Biochemist: What is the target?

Structural biologist: A TetR-family transcriptional regulator from Corynebacterium durum. The site is mostly helical, with a hydrophobic patch bordered by acidic residues and histidines.

Biochemist: The target sequence is: MAPEQRQALIISAAIDVFSTSAYEATPLARIAKAAGTSEALIHKYFDNKATLYAQALATTYRELRERQKDADHPEHATRERICTGLLVYLDFLTEQPPGWAAILAHPGNEPQPAVEVRTNAIQDYASTIVDMIGGIHLDRDLYAINGFFGFLAVACLRWIEQGCPDDHRHSLIDAALGGLQGALGDWRS

Our starting 64-residue minibinder is: MKNYTDEELVQIAKELSGYDYRLQYYYEKLQKAKTEKEREKIAKLVRAYVNSPAYDEFLKEYNQ

Computed backbone of the complex, before any changes:
């Protein structure tokens, strides 16, 4: 088996295990068993549990980002582009194990490398929104964009906890878009 | 509550995809679906949308 295939299997097993077991309570041996490998091999590829967790998170955010880019229509107005990104995001959350979807949506107890991954993922998408609105022109814009991600974290966690009810999708999206619009003043394009 | 068949929901997504960005999203997903199970799942999402206030707001603007 190629090293890349083995690393992907370890990440997949980690996602499944962490979806049902808190980071600190999860022994690396359980992930090794789930992946059909040894702790020694996990250490070789990922150094430690914290780095494995962070790389599982980074891999998942990279997959989300690719789906959002594929669905994006750059010729659409700002509101519609963000709306499409949210539609992709909610679909993506329903495709994950529920515990992992909750981890993606809202930070909890996680190791520092995972905090860095999450922060970088949020900043990366925030820079896309900044480009759509033509740049940061007011201090208000910074609060609006940061508040938007805070709103999404809590709203999506609540939606996941209720079993991702399909009839709530568009209410969640409209609340998020309305909040961002109100905080920015208008969509700038 | 609007009571469309799955076939009617797919047709709504197709016909109105040029006018509504959420229906465009669902129609594009339908075009990429590889199995009947995937298509049924997307039709369920279209059903949830057409029964939402967001769709009613779209129709008001579309019918002006």
């Amino acid at each position: 088996m190629a090293p890349e295939q083995r690393q992907a299997l370890i990440i997949s097993a980690a996602i499944d295990v962490f979806s049902t077991s808190a980071y600190e309570a999860t022994p690396l041996a359980r992930i090794a068993k789930a992946a059909g490998t040894s702790e020694a091999l996990i250490h070789k590829y990922f150094d430690n549990k914290a780095t494995l967790y962070a790389q599982a998170l980074a891999t998942t955010y990279r997959e989300l980002r690719e789906r959002q880019k594929d669905a994006d229509h750059p010729e659409h107005a700002t509101r519609e582009r963000i709306c499409t990104g949210l539609l992709v995001y909610l679909d993506f959350l329903t495709e994950q194990p529920p515990g992992w979807a909750a981890i993606l949506a809202h930070p909890g107890n996680e190791p520092q490398p995972a905090v860095e991954v999450r922060t970088n993922a949020i900043q990366d998408y925030a820079s896309t929104i900044v480009d759509m609105i033509g740049g940061i022109h007011l201090d208000r814009d910074l609060y609006a964009i940061n508040g938007f991600f805070g709103f999404l974290a809590v709203a999506c966690l609540r939606w996941i906890e209720q079993g991702c009810p399909d009839d709530h999708r568009h209410s969640l999206i409209d609340a998020a878009l309305g909040g961002l619009q109100g905080a920015l003043g208008d969509w700038r394009s | 509550m609007k009571n469309y068949t799955d076939e009617e929901l797919v047709q709504i997504a197709k016909e109105l995809s040029g006018y509504d960005y959420r229906l465009q999203y669902y129609y594009e997903k339908l075009q990429k679906a590889k199995t009947e199970k995937e298509r049924e799942k997307i039709a369920k999402l279209v059903r949830a949308y057409v029964n939402s206030p967001a769709y009613d707001e779209f129709l008001k603007e579309y019918n002006q």

Structural biologist: All structures and binding effects here are computed predictions, not measurements. Residues we number above 64 are the target's, and the rest are the binder's.

Biochemist: Assume Q24F and A54S are introduced. Q24 hydrogen-bonds to H73, while A54 grazes H170 and D174. Is binding predicted to drop?

Structural biologist: Yes, so we keep the starting design. F24 packs against H73 and H76, and S54 hydrogen-bonds to D174. The lost H73 hydrogen bond may matter, as may R22 slipping off L87, but neither replacement can be singled out.

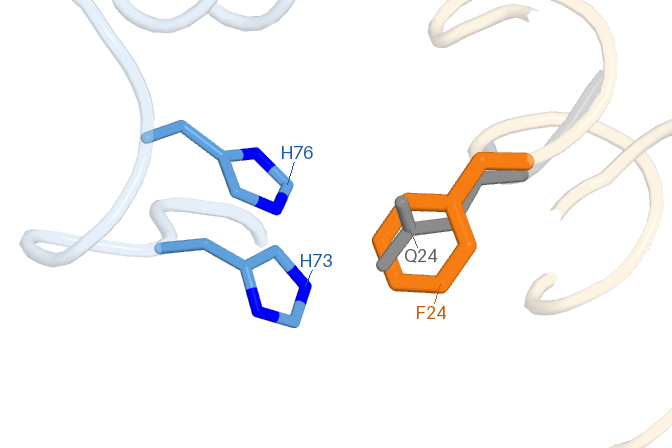
Q24F beside H73 and H76, with the old side chain gray, the new one orange and target residues blue. Dashes in these pictures mark polar contacts in a single prediction; the discussion ignores those that don't recur across predictions.

Biochemist: Next come Y21Q, R22Y and A54S. Y21 rests on H76 and E80. R22 touches C83, L87 and H170 and pairs with D174, but lies near the positive R79. Does predicted binding improve?

Structural biologist: Yes, and all three enter the running best. Y22 packs against C83, L87, H170, I173 and D174, hydrogen-bonding to D174 and the H170 backbone. Q21 touches C83, and S54 bonds to D174. The ring plausibly fills this patch without repelling R79, though the replacements share the credit.

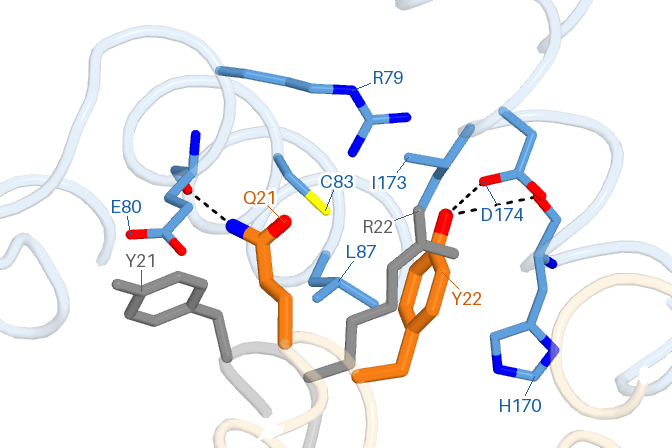
R22Y and Y21Q amid R79, E80, C83, L87, H170, I173 and D174.

Biochemist: Neither D20 nor K32 touches the target consistently. Is a design with D20N and K32N expected to bind less or more avidly than the running best?

Structural biologist: Far less avidly, with no reliable binding arrangement. The contacts don't explain why.

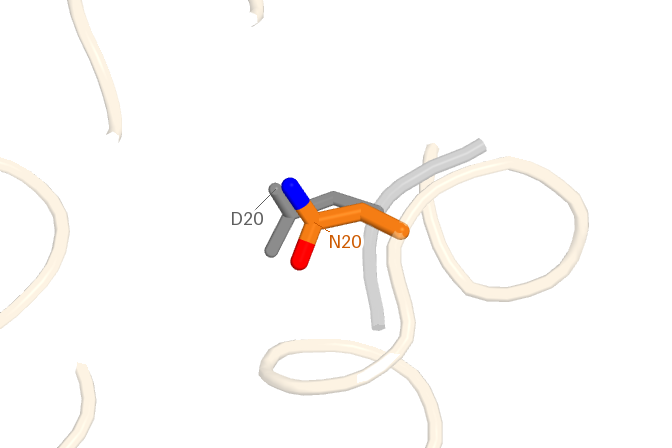
D20N, with no target residue near enough to draw.

Biochemist: K29 forms a salt bridge with D91. With K29D, is binding predicted to fall?

Structural biologist: Yes, sharply, and the binder's placement becomes uncertain. Reversing the charge probably turns attraction to D91 into repulsion.

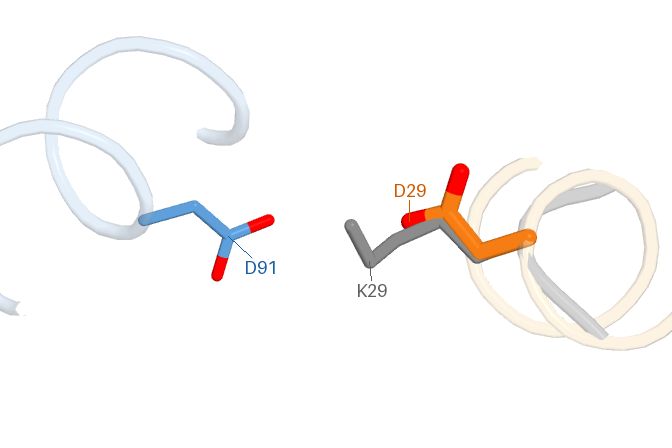
K29D beside D91, laid onto the earlier design's pose.

Biochemist: E28 hydrogen-bonds to H73. Does E28L improve predicted binding over the running best?

Structural biologist: No, it declines. L28 only brushes H73. Leucine's side chain cannot hydrogen-bond, and a new bond from Q21 to T84 apparently doesn't compensate.

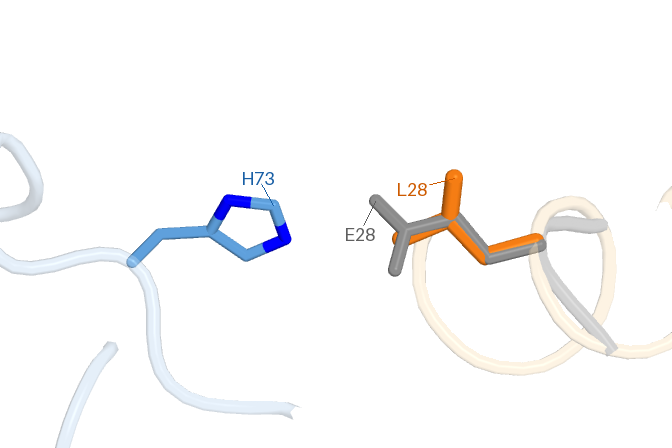
E28L beside H73.

Biochemist: Y22 spans the patch from C83 to D174. Is the Y22S design predicted to bind less or more avidly?

Structural biologist: Much less avidly. S22 scarcely reaches C83, L87 and H170. Serine keeps a hydroxyl, but seems too short to fill the space or reach tyrosine's hydrogen-bond partners.

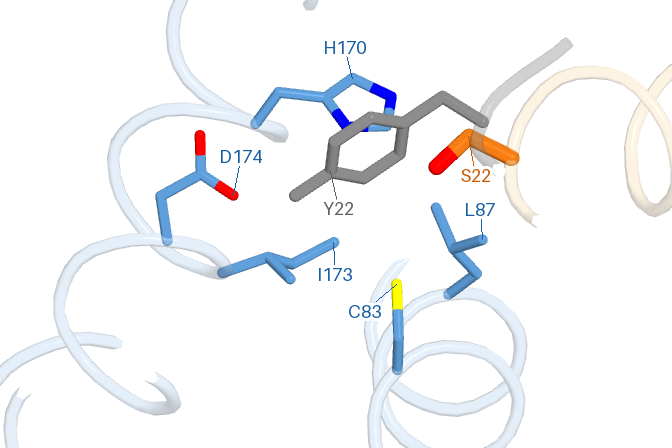
Y22S with C83, L87, H170, I173 and D174.

Biochemist: Y25 lies on L87 and V88 and bonds to D91, while Y26 packs against and bonds to H170. Assume Y25E and Y26L. Is binding expected to drop?

Structural biologist: Yes, steeply, leaving no dependable pose. Glutamate would put negative charge near D91, and leucine would give up the H170 bond. Either or both could be responsible.

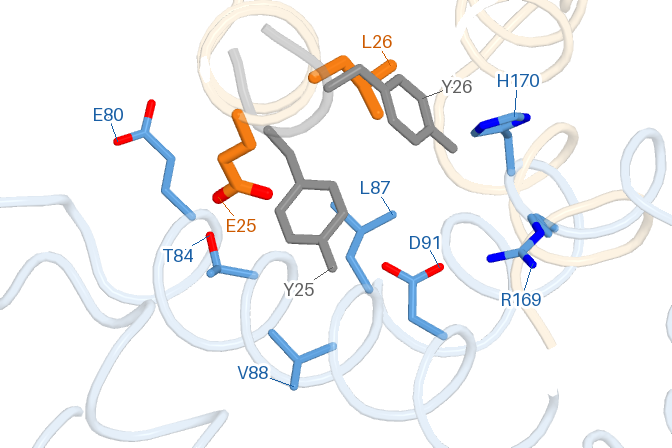
Y25E and Y26L near L87, V88, D91 and H170, laid onto the earlier design's pose.

Biochemist: L45 packs against D166 and R169. Does L45F give better predicted binding?

Structural biologist: No, far worse. F45 touches the same residues, and Y26 gains a hydrogen bond to R169. A bulky nonpolar ring may suit these charged surroundings poorly, but the contacts don't account for so large a loss.

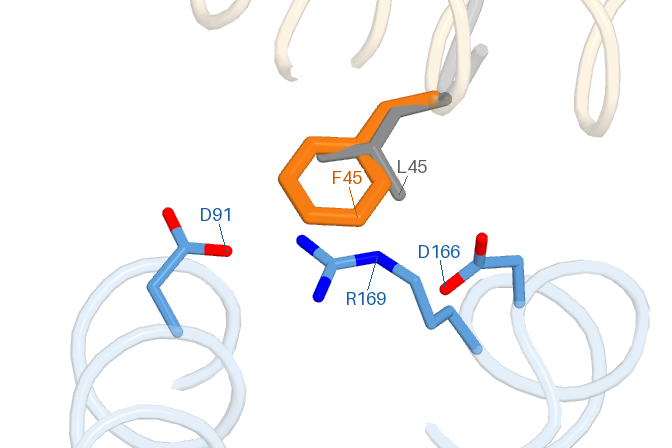
L45F with D91, D166 and R169.

Biochemist: Back to Y22, with its broad packing and bonds to H170 and D174. Is Y22N expected to bind less or more avidly?

Structural biologist: Far less avidly, and no convincing complex emerges. Like serine, asparagine is small and polar, which suggests that hydrogen-bonding ability cannot substitute for the ring's reach.

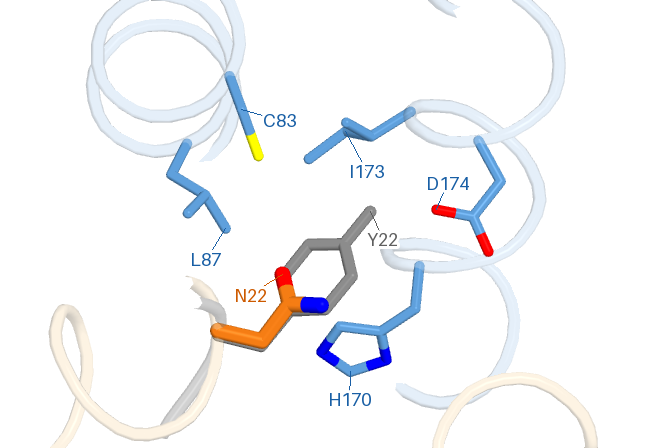
Y22N with C83, L87, H170, I173 and D174, laid onto the earlier design's pose.

Biochemist: Suppose L45, still against D166 and R169, takes the replacement L45R. Is binding predicted to drop?

Structural biologist: No, it is predicted to rise, making this the running best. R45 forms salt bridges with D91 and D166 and hydrogen-bonds to T94. Those attractions presumably outweigh the like charge of nearby R169. Y26 again bonds to R169, but it does so with phenylalanine too, so arginine's charge is the likelier cause.

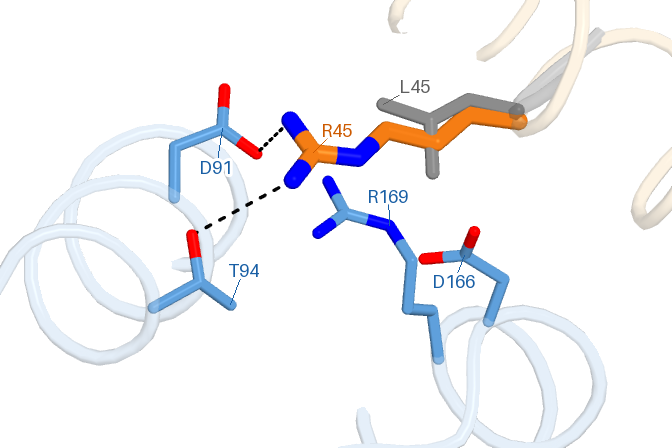
L45R with D91, T94, D166 and R169.

Biochemist: Y22 and Y25 together cover C83, L87 and V88. Do Y22S and Y25M improve predicted binding?

Structural biologist: No, it declines greatly, and the binder has no clear placement. Methionine is hydrophobic but cannot keep tyrosine's bond to D91. Since Y22S is already damaging alone, this says little about Y25M.

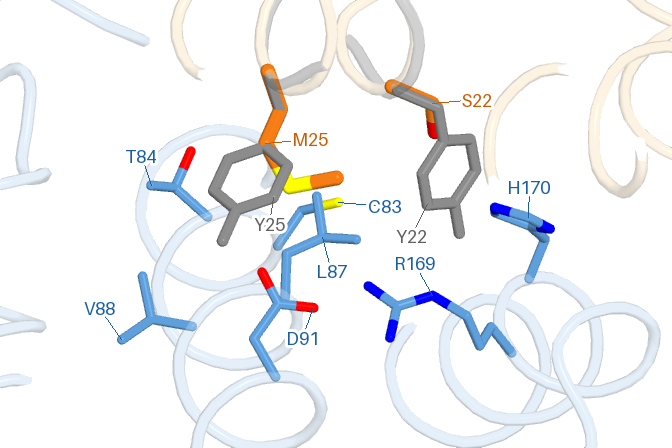
Y22S and Y25M near C83, L87, V88, D91 and H170, laid onto the earlier design's pose.

Biochemist: Now Y25R, Y49H and S54A. Y25 contacts L87, V88 and D91, Y49 leans on H170, and S54 bonds to D174. Is predicted binding less or more avid?

Structural biologist: Much less avid, without a trustworthy pose. Arginine might pair with D91, yet cover L87 and V88 poorly. The smaller ring at 49 and the missing hydroxyl at 54 could also contribute.

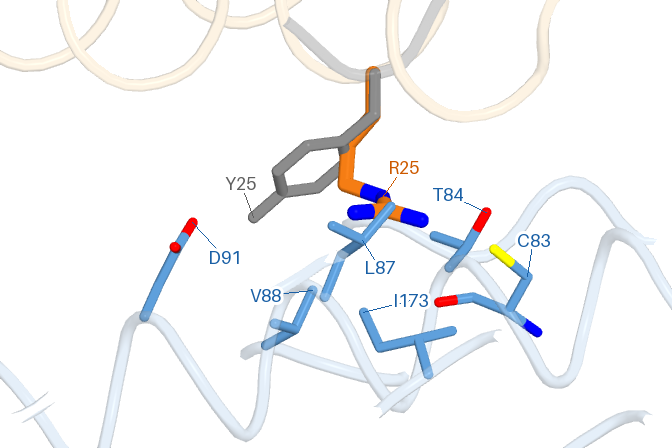
Y25R near L87, V88 and D91, laid onto the earlier design's pose.

Biochemist: G18 has no lasting target contact. Assuming G18K, is binding predicted to drop?

Structural biologist: No, it stays about level, and the replacement isn't kept. K18 also stays clear of the target. A salt bridge appears between K44 and D166, without evident benefit.

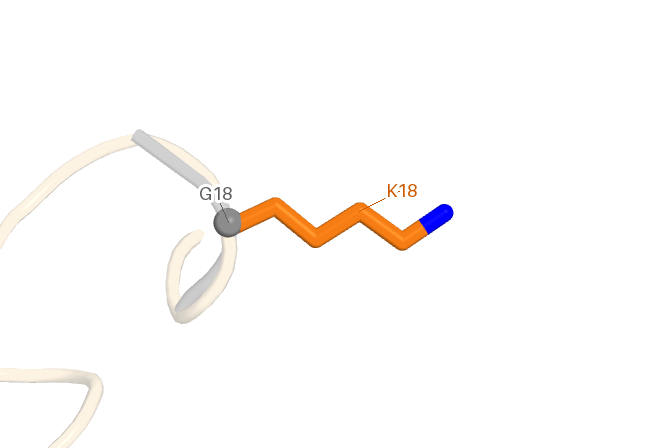
G18K, with no target residue near enough to draw.

Biochemist: R45 bridges D91 and D166, Y49 touches H170, and S54 bonds to D174. Do R45T, Y49G and S54G improve predicted binding?

Structural biologist: No, it falls heavily, and the complex is poorly defined. The side chains making those contacts are gone, and glycines may also loosen the binder's helices. The effects can't be separated.

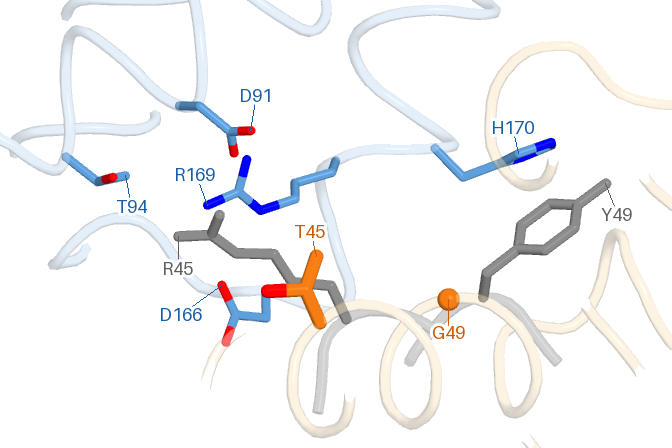
R45T and Y49G with D91, T94, D166, R169 and H170.

Biochemist: Q21 touches C83, and Y22 fills the neighboring patch. With Q21Y and Y22L, is the design expected to bind less or more avidly?

Structural biologist: Far less avidly. Y21 packs against E80 and C83, but L22 retains only H170. A ring next door apparently can't make up for emptying that patch, though both replacements may contribute.

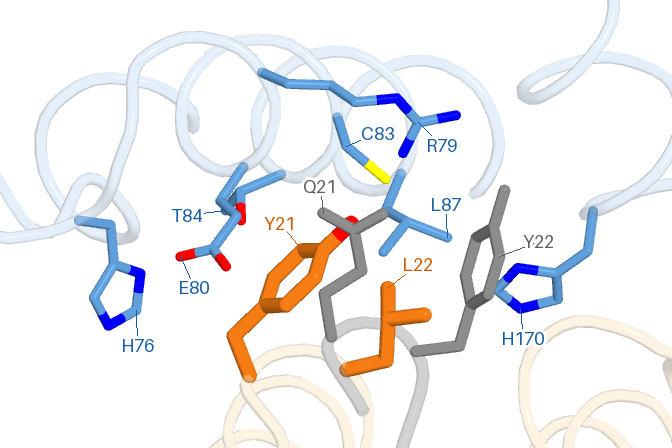
Y22L and Q21Y near E80, C83, L87 and H170.

Biochemist: A43 makes no persistent contact. Is A43T predicted to weaken binding?

Structural biologist: No, it stays roughly level, so we keep alanine. T43 doesn't engage the target either, which probably explains the indifference.

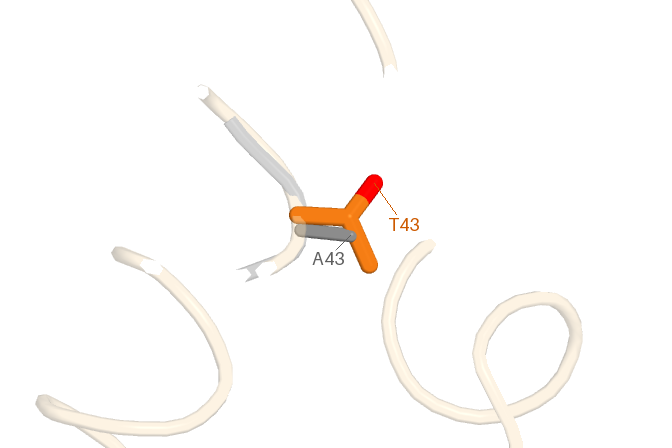
A43T, with no target residue near enough to draw.

Biochemist: Consider G18K with Q24F. G18 is off the interface, and Q24 now just skims H76. Does predicted binding improve on the running best?

Structural biologist: Yes, and both are kept. F24 packs against H73 and H76, Q21 gains a hydrogen bond to H76, and K18 makes no steady contact. Since G18K alone is neutral, the ring is the likely contributor. Q24F fares worse alongside A54S in the starting design, perhaps because there it sacrifices an H73 bond that the running best already lacks.

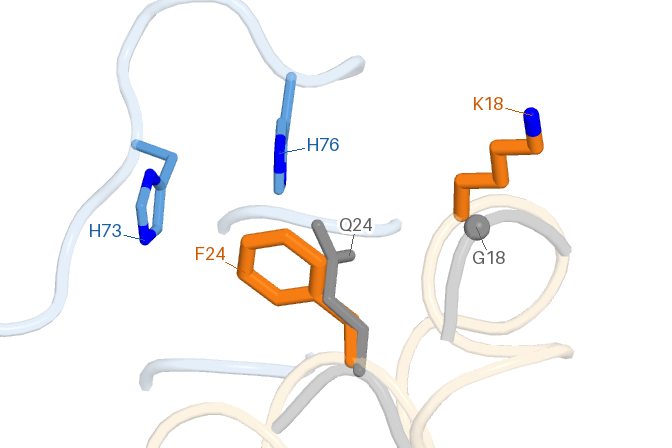
Q24F beside H73 and H76, with G18K.

Biochemist: Which design is best overall?

Structural biologist: That last one, carrying G18K, Y21Q, R22Y, Q24F, L45R and A54S. It is predicted to bind far better than the start, with a confidently modelled interface: MKNYTDEELVQIAKELSKYDQYLFYYYEKLQKAKTEKEREKIAKRVRAYVNSPSYDEFLKEYNQ

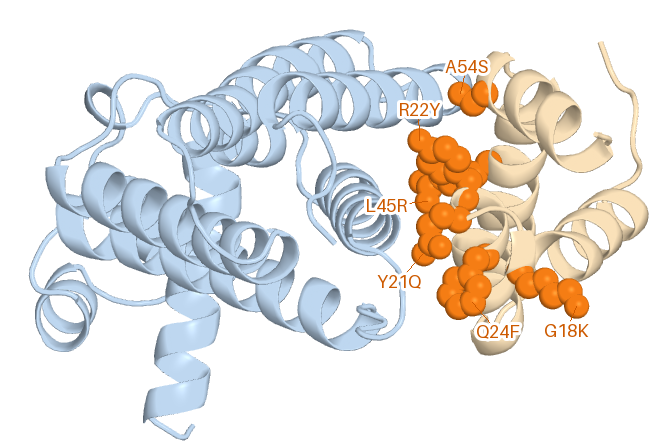
The final complex, with the target pale blue, the binder pale orange and side chains that differ from the start as orange spheres.

Biochemist: So what does this target want from a binder?

Structural biologist: The predictions favor an aromatic face on the binder's second helix, centered on Y22, which covers C83, L87 and I173 while bonding to H170 and D174. They favor positive side chains facing the acids, K29 at D91 and R45 at D91 and D166, plus a hydrogen-bonding E28 for H73.

Y25 over L87 and V88, Y26 and Y49 against H170, F24 against H73 and H76, and polar Q21 and S54 complete the preferred surface, though these are only changed in combinations.

The predictions argue against small side chains at 22, acid near D91, leucine at 28 and phenylalanine at 45. Positions 18 and 43 tolerate the replacements tried, but the pair at 20 and 32 warns that residues without target contacts can still matter.